# Editing an antibody Fv against glutaredoxin

The target is glutaredoxin from Bacillales.

Target sequence: MSTNPKIVVWSKPGCHYCAEVKSYLEANHYSYENIDVGGNDILRDVLEVKYGIRHVPVVEIGREGKFEGVVEVGLKHLQAALERLQGTVV

Starting Fv, numbered sequentially along each chain: VH: QVQLQQSGPRLVRPSQTLSLTCAISGDSISSSLLPWSWIRQSPSRGLEWLGRTFYNGKWYNDYAVSVKSRITVNPDTSRNQFTLQLNSVTPEDTALYYCAREAPGLFGAALAYWGQGTLVTVSS VL: QSALTQPASVSGSPGQSITISCTGTSSDVSRLEGVSWYQQHPDKAPKVLLYDVSNRASGVSSRFSGSKSGNTASLTISGLQAEDQADYHCSSLDDDGLFVFGGGTKLTVL

Co-folded model of the target and the binder:
């Protein structure tokens, strides 16, 4: 088991809110993988199937068999999701 | 606090370029990930967000689709200001123009600080 | 025609509660991401009231509240006062993170 959560950020180049998410994760020492949806409607179709939305950023967080997708803009939503996953692992 | 002071000509002829300036006090324009926007307002269209600039290691822009082919938003770090340039104007570009700064990312997307507004008339 | 639909006008009497709706009508804005509300008095710049659907900006009275259900966001003003007479604008982010505004609502306090 990884000691850190698995994080995937769905983003596009030049996206301000995507850059905020990445800056926050990096400042707090999280590693993440990036999925670039720029110019790719198929990847936005995947977001729509999974979450009912087509916007970015979307942050997916996996830890110990649990998975959570953060689709709301605003870093407080990402912070809350990370805290929920830490709260389940003392 | 942050204060935004607008300046620029109030009359522009059709086909010319509309140019407006927004001077910033109480913050730096190159503050990382802090967007600086232009919005306009007319009786027929209401409020219309036009575009923004922000710094993240380099300068980025986002522009509304409706004006994307004609708009440029430029930072001027030496004067701590940013400008709107809208090319090839028509009378439909007559509006009250505002500059604004977005809220910090923790608080979500909102236009938190606004300039005083500049009425620009596009007319022969 | 705005991708966010607001009623053109609403009215109320002092002390009443009123609600202004904001409905996303295109696929780009139907989820209403990052909803914010602005109050604008005559000859003044808009002033942010609410952000992220329901959070009040600094100094905004608790008489202003916000909610969202489906593709409709709502601004509610309780205990209506004469100074609440103004234009009210909603905004949302589209799928590319760009602001979209509603057409605005004129509130009249009778």
């Amino acid at each position: 088991m990884s000691t850190n959560p698995k994080i995937v950020v769905w983003s596009k180049p030049g996206c301000h809110y995507c850059a905020e998410v990445k800056s926050y994760l990096e400042a707090n020492h999280y590693s993440y993988e990036n999925i670039d949806v720029g110019g790719n409607d198929i990847l936005r179709d995947v977001l729509e199937v999974k979450y009912g939305i087509r916007h970015v950023p979307v942050v997916e967080i996996g830890r110990e068999g649990k998975f959570e997708g953060v689709v709301e803009v605003g870093l407080k939503h990402l912070q809350a999701a990370l805290e929920r996953l830490q709260g389940t692992v003392v | 606090q942050v204060q935004l002071q607008q300046s620029g000509p109030r009359l522009v002829r059709p086909s010319q370029t509309l140019s407006l300036t927004c001077a910033i006090s109480g913050d730096s324009i190159s503050s990382s990930l802090l967007p600086w926007s232009w919005i306009r307002q007319s009786p027929s269209r209401g409020l219309e967000w036009l575009g923004r600039t922000f710094y993240n290691g380099k300068w980025y822009n986002d522009y509304a689709v409706s004006v994307k082919s004609r708009i440029t938003v430029n930072p001027d770090t030496s004067r701590n200001q940013f400008t709107l340039q809208l090319n090839s104007v028509t009378p439909e570009d007559t509006a009250l123009y505002y500059c604004a700064r977005e809220a910090p990312g923790l608080f979500g997307a909102a236009l938190a600080y606004w300039g005083q507004g500049t009425l620009v008339t596009v007319s022969s | 025609q705005s991708a966010l639909t607001q009623p053109a006008s609403v009215s109320g009497s002092p002390g009443q509660s009123i609600t202004i709706s904001c409905t996303g009508t295109s696929s780009d804005v139907s989820r209403l991401e990052g909803v914010s509300w602005y109050q604008q008095h005559p000859d003044k710049a808009p002033k942010v009231l609410l952000y992220d659907v329901s959070n009040r900006a600094s100094g905004v009275s608790s008489r202003f509240s916000g909610s969202k259900s489906g593709n409709t966001a709502s601004l509610t003003i309780s205990g209506l006062q004469a100074e609440d007479q103004a234009d009210y604008h909603c905004s949302s982010l589209d799928d590319d993170g760009l602001f979209v505004f509603g057409g605005g609502t004129k509130l009249t306090v009778l």

All structures and changes in binding described here are computed predictions, not laboratory measurements.

## The CDR-H2 and CDR-L3 loops

Problem: What comes of combining Y to T at VH position 60, L to N at VL position 93 and G to M at VL position 97?

Solution: The mutant is predicted to bind far worse than the starting design, which remains the running best. Originally, VH Y60 rests against target G14, VL L93 lies against target Y17 and V73, and VL G97 grazes Y17. The mutant cannot be placed reliably on the target. Losing nonpolar packing or crowding Y17 might be responsible, but no single edit can be blamed.

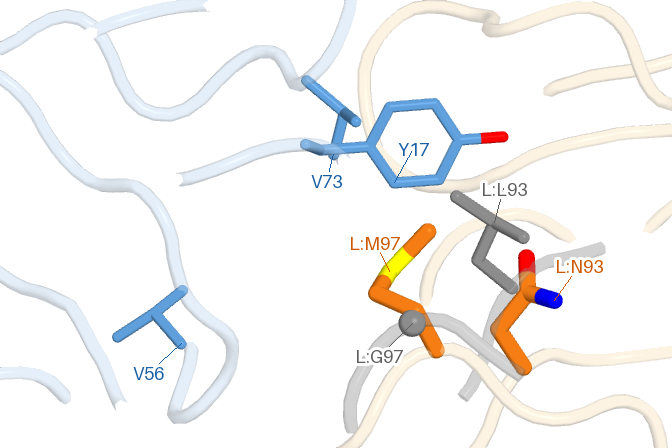
G to M at VL position 97 and L to N at VL position 93 near target Y17, V56 and V73, with old side chains gray, new ones orange and target residues blue. The close-ups each come from a single predicted structure, whose polar contacts are dashed; a bond that most other predictions lack is treated as absent in the text.

Problem: How does D to T at VL position 95, in CDR-L3, fare?

Solution: It comes out far behind in the prediction and is dropped. VL D95 sits against target R54 and H55, and its backbone hydrogen-bonds to target R44. With threonine, no dependable binding arrangement emerges. A negative side chain probably suits this arginine-rich patch better than a neutral, branched one.

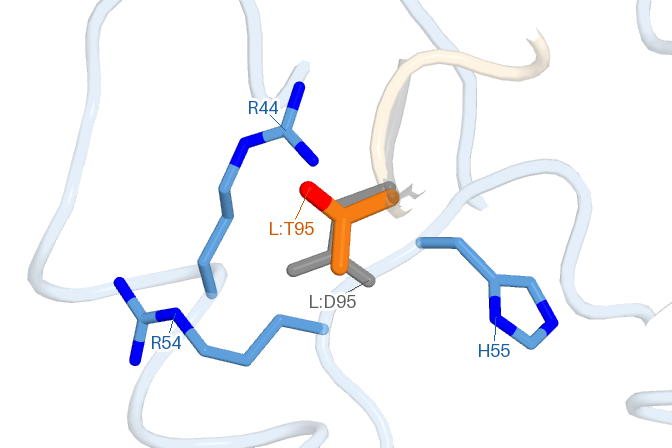
D to T at VL position 95, with target R44, R54 and H55.

## The CDR-H3 and CDR-L2 loops

Problem: What does P to D at VH position 104, in CDR-H3, do?

Solution: This mutant is expected to be a stronger binder and becomes the running best. Neither residue keeps a consistent contact with the target, so contacts do not explain the gain. Replacing proline frees the backbone and aspartate adds a charge, either of which might act indirectly.

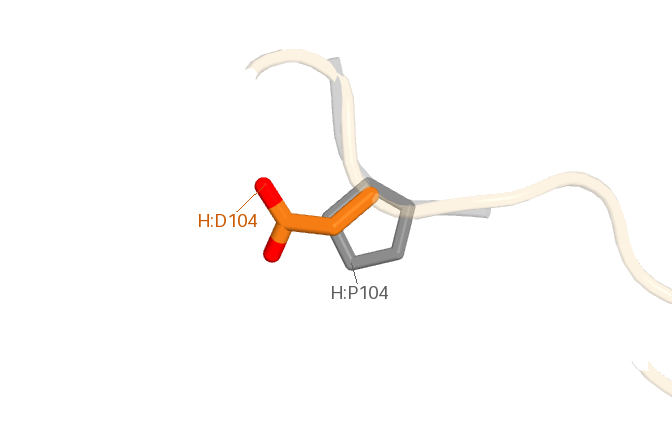
P to D at VH position 104, with no target residue near enough to draw.

Problem: With VH D104 in place, what follows from D to N at VL position 52, in CDR-L2?

Solution: The mutant is predicted to bind worse, so aspartate stays. VL D52 forms a salt bridge with target K76 and both contacts and hydrogen-bonds to target H77. Asparagine keeps the H77 bond and adds one to the backbone of target V73, but gives up the salt bridge and the packing against H77. Since the side chains are similar in size, the lost charge is a likely cause.

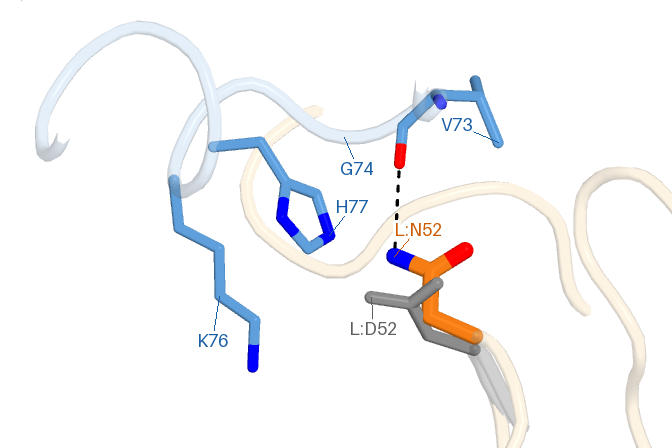
D to N at VL position 52, beside target V73, G74, K76 and H77.

Problem: What is the effect of L to Y at VH position 106, in CDR-H3?

Solution: It comes out about level in the prediction, and leucine is retained. Both side chains lie against target L75 and K76. Tyrosine adds a hydrogen bond to target Q79 and a backbone-to-backbone bond with K76, while VH R52 settles against target Y17. The new bonds may do little more than replace bonds to water.

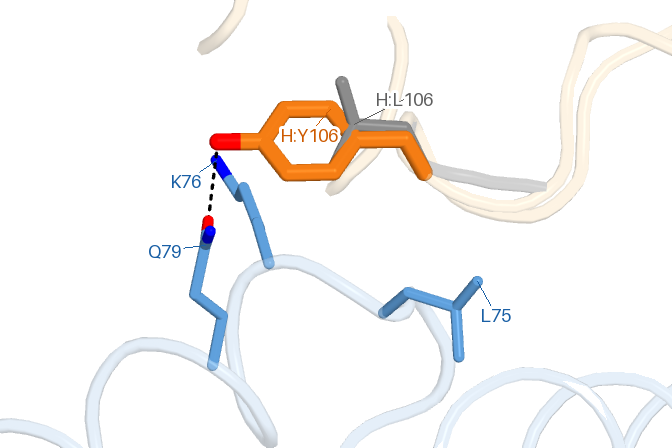
L to Y at VH position 106, with target L75, K76 and Q79.

## The CDR-L1, CDR-L3 and CDR-H3 loops

Problem: How does the design respond to E to N at VL position 33, in CDR-L1?

Solution: It is predicted to bind better, and VL N33 joins the running best. Like glutamate, asparagine contacts target H55 and V73 and hydrogen-bonds to the V73 backbone, but it no longer presses against target E72. A plausible reading is that it removes repulsion between two acidic side chains while preserving the backbone bond.

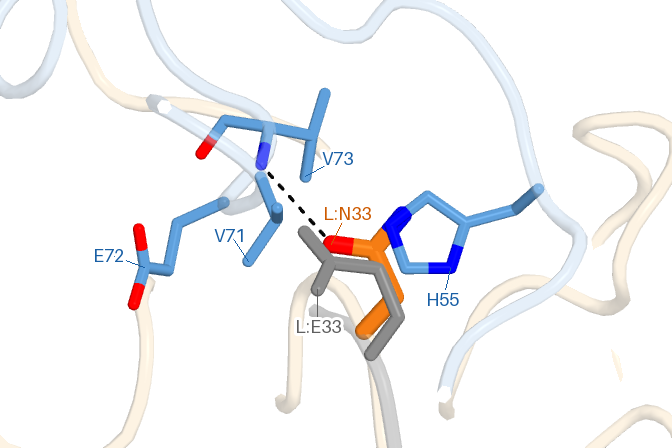
E to N at VL position 33, among target H55, V71, E72 and V73.

Problem: What about the neighboring edit, L to R at VL position 32?

Solution: The mutant is expected to be a weaker binder and is set aside. Leucine has no lasting target contact, whereas arginine lies against target H55 and hydrogen-bonds to it. Meanwhile VL N33 trades its contact with H55 for one with target E72. That rearrangement may cost more than arginine contributes in this setting.

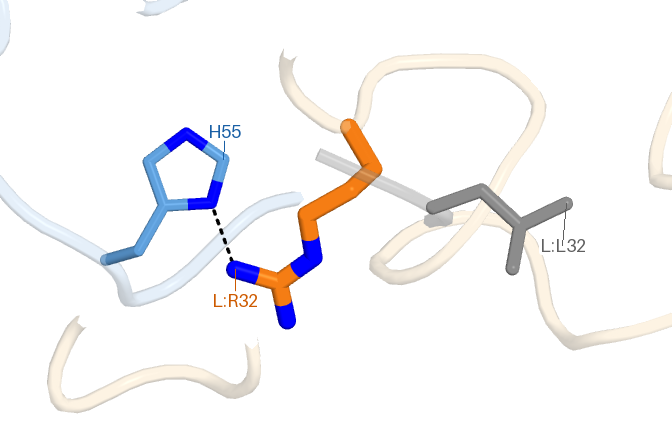
L to R at VL position 32, next to target H55.

Problem: Where does G to R at VL position 97, in CDR-L3, leave the design?

Solution: It comes out far behind in the prediction, and the edit is discarded. Glycine only brushes target Y17, while arginine packs against it and hydrogen-bonds to the backbone of target V56. However, VL N33 loses its packing with target V73, and VL D95 loses its backbone bond to target R44. The long, charged side chain seems to fit only by disturbing other contacts.

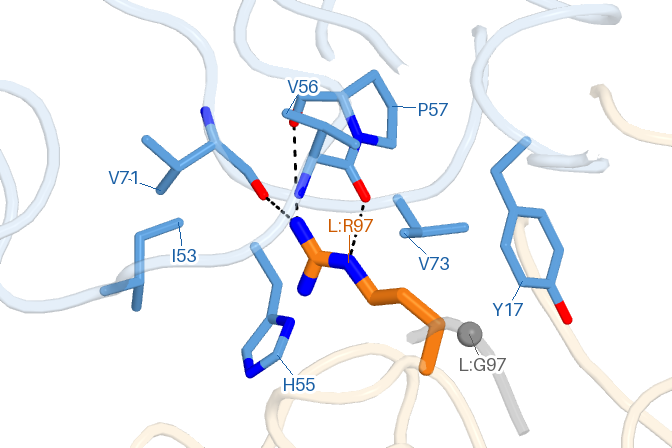
G to R at VL position 97, with target residues including Y17, H55, V56 and V73.

Problem: How does L to F at VH position 106 compare with the running best?

Solution: It is predicted to bind about equally well and is not adopted. Leucine here contacts target K76 and shares a backbone hydrogen bond with it. Phenylalanine extends both interactions to target L75 and also reaches Q79. VL D52 regains its salt bridge with K76, but VH F107 loses contact with that lysine. As with tyrosine, a larger ring brings no clear net benefit.

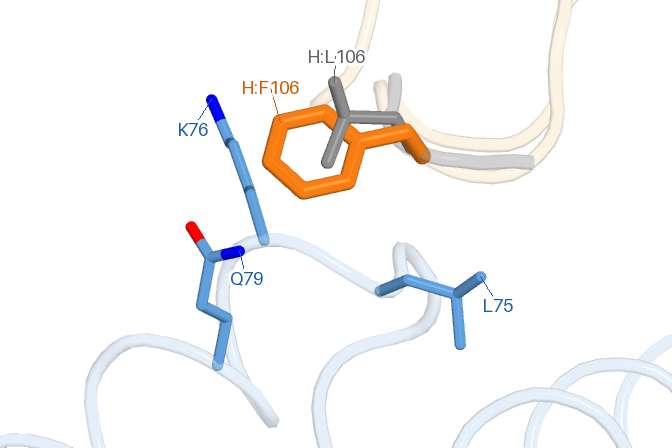
L to F at VH position 106, alongside target L75, K76 and Q79.

Problem: What happens when L to F at VH position 106, G to P at VH position 108 and L to R at VL position 32 come together?

Solution: The combination is predicted to bind worse, leaving the running best unchanged. VH F106 contacts target Y24, L75 and K76 but lacks leucine's backbone bond. VH P108 presses on target V73 and G74, which glycine only skims. VL R32 bonds to target H55 and the V73 backbone, and VL D52 pairs with K76.

In exchange, VL N33 loses its H55 contact and V73 bond, and VH A109 leaves target Y17. These losses may outweigh the gains, though the edits' separate roles are unresolved.

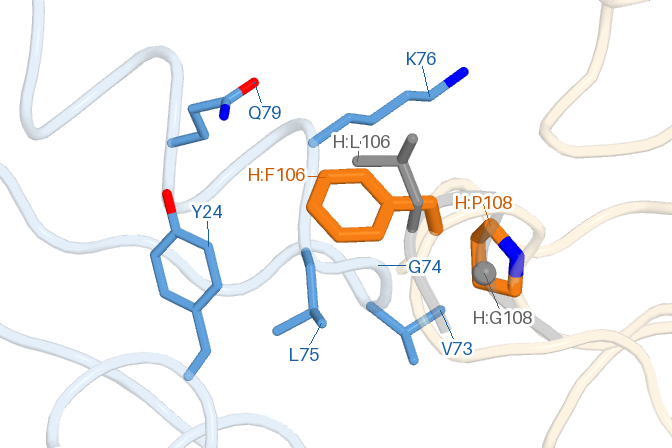
L to F at VH position 106 and G to P at VH position 108, with target Y24, V73, G74, L75, K76 and Q79.

Problem: What results from F to W at VL position 99, in CDR-L3?

Solution: Predicted binding is essentially unchanged, so phenylalanine stays. Either ring makes only glancing contact with target Y17. Elsewhere, VH L33 swaps packing against target H16 for a hydrogen bond from its own backbone. VL position 99 appears too peripheral for the larger ring to matter.

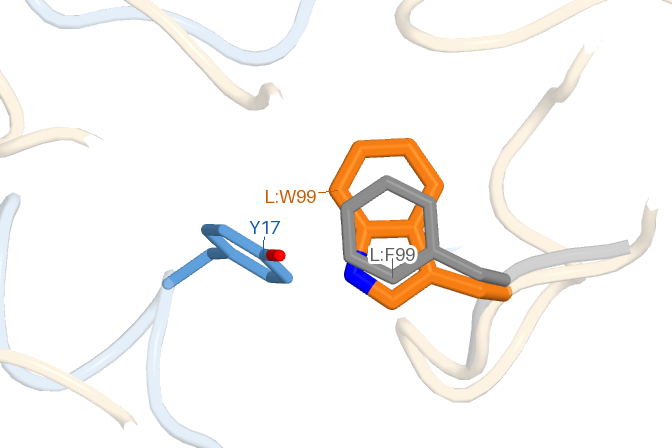
F to W at VL position 99, near target Y17.

Problem: How does a VL mutant with S to G at position 30, L to R at position 32 and G to N at position 97 perform?

Solution: It comes out ahead in the prediction, and all three edits enter the running best. VL G30, like serine, makes no persistent target contact. VL R32 again contacts and hydrogen-bonds to target H55, with VL N33 touching target E72. VL N97 rests against target Y17 and bonds to the V56 backbone. VH R52 and E102 lose their hydrogen bonds to Y17, and VH L33 loses its packing against target H16.

Asparagine may reach V56 without the disruption that arginine causes at position 97. Still, it is not tested alone, and since VL R32 by itself is unfavorable, the gain could depend on the combination.

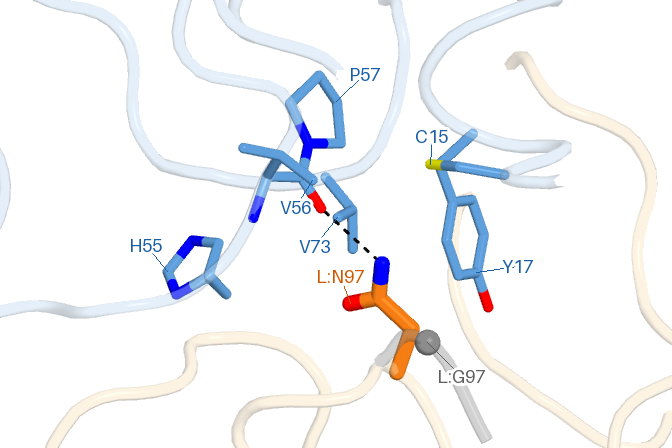
G to N at VL position 97, with target C15, Y17, H55, V56, P57 and V73.

## The VL framework and surrounding loops

Problem: What is the joint effect of D to S at VH position 104, Y to F at VL position 51 and D to I at VL position 52?

Solution: This mutant is expected to be a much weaker binder and is not kept. VH position 104 grazes target E20 either way, and VL F51, in the framework, loses tyrosine's faint contact with target K76. VL I52 cannot make aspartate's hydrogen bond to target H77 and only skims V73, G74 and H77. VL R31 also loses its bond to the backbone of target G52, although VH E102 regains its bond to target Y17. Removing VL D52 is a reasonable suspect, given the asparagine result there, but this mutant does not isolate it.

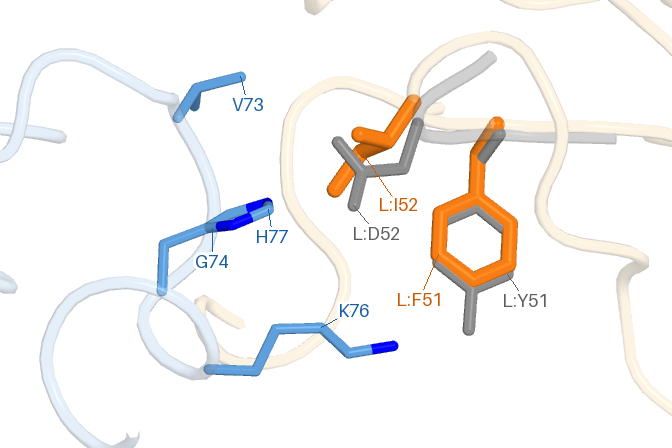
D to I at VL position 52 and Y to F at VL position 51, near target V73, G74, K76 and H77.

Problem: What does L to I at VL position 93, in CDR-L3, bring?

Solution: The prediction is roughly a tie, and leucine remains. Isoleucine keeps the contact with target V73 but gives up target Y17, while VL D96 gains a salt bridge with target K12. The changes may offset each other, or a nonpolar contact with V73 may be enough here.

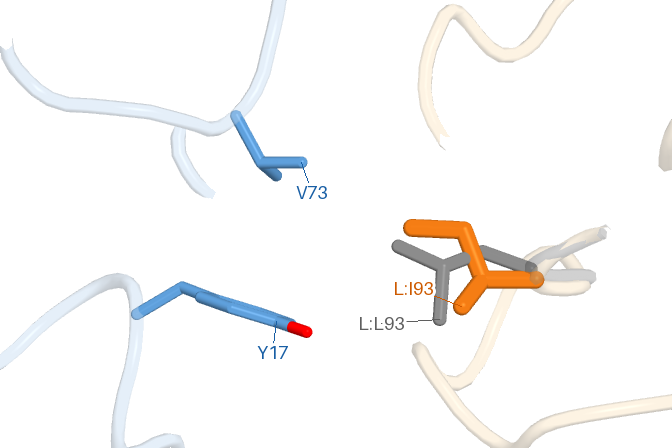
L to I at VL position 93, with target Y17 and V73.

Problem: How does N to D at VL position 97 turn out?

Solution: The mutant is predicted to bind worse, so asparagine is kept. Aspartate still lies against target Y17 but loses the hydrogen bond to the V56 backbone. New contacts from VH L33 to target H16 and VH L106 to target L75 do not compensate. Asparagine's amide can donate a hydrogen bond to a backbone carbonyl and aspartate's carboxylate cannot, which probably explains the difference.

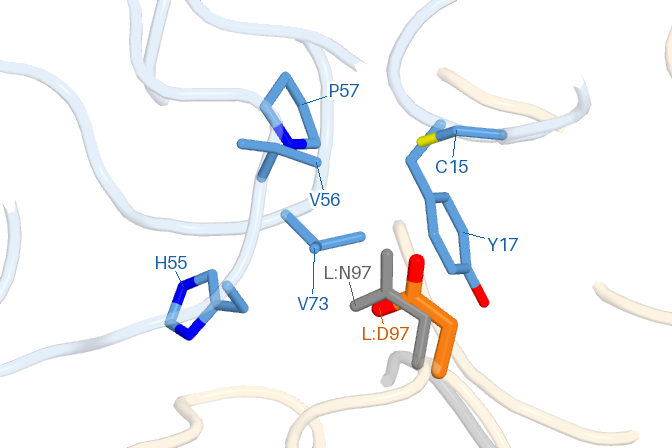
N to D at VL position 97, with target residues including Y17, H55 and V56.

Problem: What happens with Y to I at VL position 51, in the framework?

Solution: It is expected to bind about as well as the running best and is not carried forward. Tyrosine's light touch on target K76 disappears. VH E102 and A109 pick up contacts with target Y17, and VH L106 with target L75. The tyrosine ring seems to contribute little.

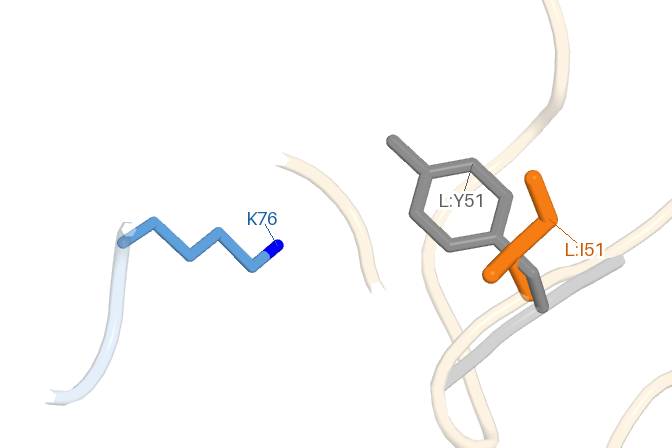
Y to I at VL position 51, near target K76.

## The CDR-L1 and CDR-H3 loops

Problem: What is the outcome of N to L at VL position 33?

Solution: The mutant is predicted to bind far worse, and asparagine stays. VL N33 contacts target E72 and hydrogen-bonds to the V73 backbone, whereas leucine finds no stable partner. VL R31 also loses its salt bridge with target E48, though VH E102 and A109 regain contacts with target Y17. Leucine is uncharged too, so neutrality alone seems insufficient without a polar group for the backbone bond.

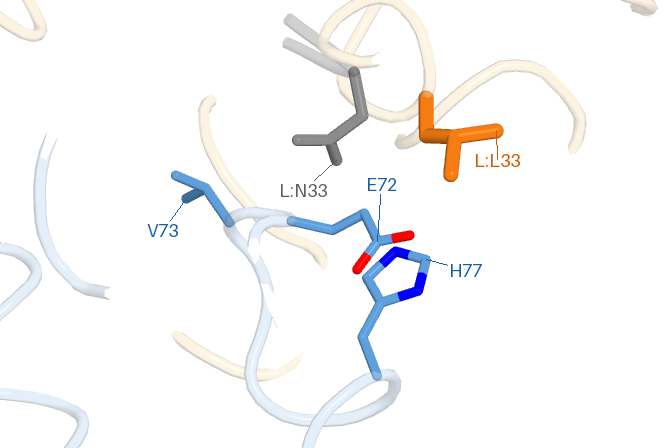
N to L at VL position 33, with target E72, V73 and H77.

Problem: How does L to G at VH position 106 fare?

Solution: It comes out about even in the prediction, and the running best stands. Leucine lies against target K76, while glycine only brushes L75 and K76. The backbone of VH G105 gains a hydrogen bond to target E20. Together with the tyrosine and phenylalanine mutants, this suggests that side-chain size matters little here.

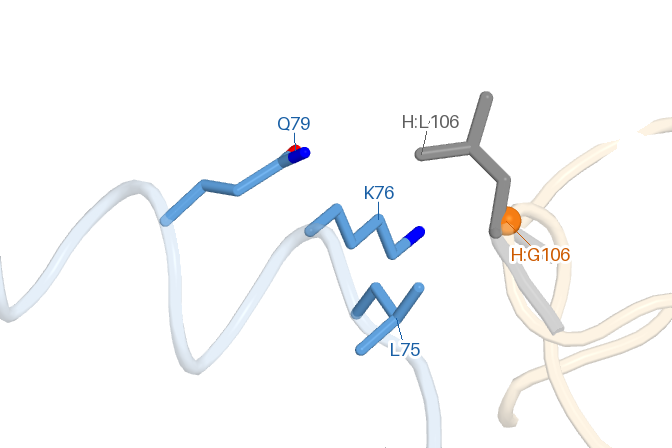
L to G at VH position 106, beside target L75, K76 and Q79.

## The whole interface

The overall best design carries P to D at VH position 104 and, in VL, S to G at position 30, L to R at position 32, E to N at position 33 and G to N at position 97. It is predicted to bind far better than the start, and its interface is modelled with confidence.

Final sequences: VH: QVQLQQSGPRLVRPSQTLSLTCAISGDSISSSLLPWSWIRQSPSRGLEWLGRTFYNGKWYNDYAVSVKSRITVNPDTSRNQFTLQLNSVTPEDTALYYCAREADGLFGAALAYWGQGTLVTVSS VL: QSALTQPASVSGSPGQSITISCTGTSSDVGRRNGVSWYQQHPDKAPKVLLYDVSNRASGVSSRFSGSKSGNTASLTISGLQAEDQADYHCSSLDDDNLFVFGGGTKLTVL

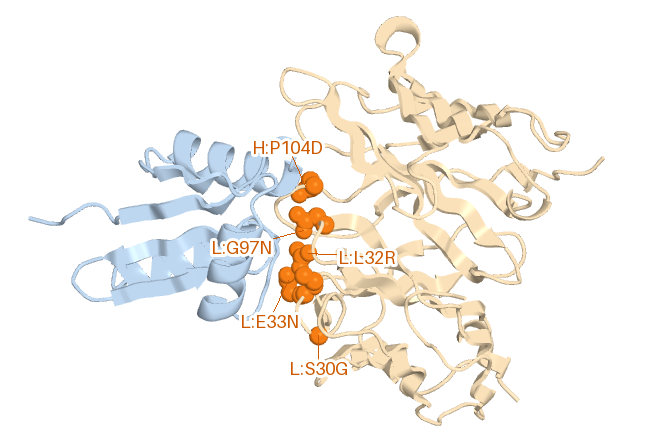
The final complex, with the target pale blue, the binder pale orange and side chains that differ from the start as orange spheres.

The predictions favor compact, neutral amides that hydrogen-bond to the target's backbone: VL N33 to V73, and VL N97 to V56 beside Y17. They also favor aspartate at VL position 52, near target K76 and H77, and at VL position 95, near target R44 and R54. Aspartate is preferred to proline at VH position 104 for reasons the contacts leave open. VL G30 and R32 are supported only together with VL N97.

Leucine or isoleucine suits VL position 93, against target V73. VL R31 pairs with target E48, the VH G105 backbone bonds to target L75, and VH L33, P35, R52, F54 and Y60 cover target G14, H16, A19 and E20, though none of these residues is edited alone. VH position 106 and VL positions 51 and 99 tolerate the single edits tried.

The predictions disfavor leucine at VL position 33, arginine or aspartate at VL position 97, and the neutral replacements tried for VL D52 and D95. They also caution against judging an edit by its own new contacts, which can come at the expense of those its neighbors already make.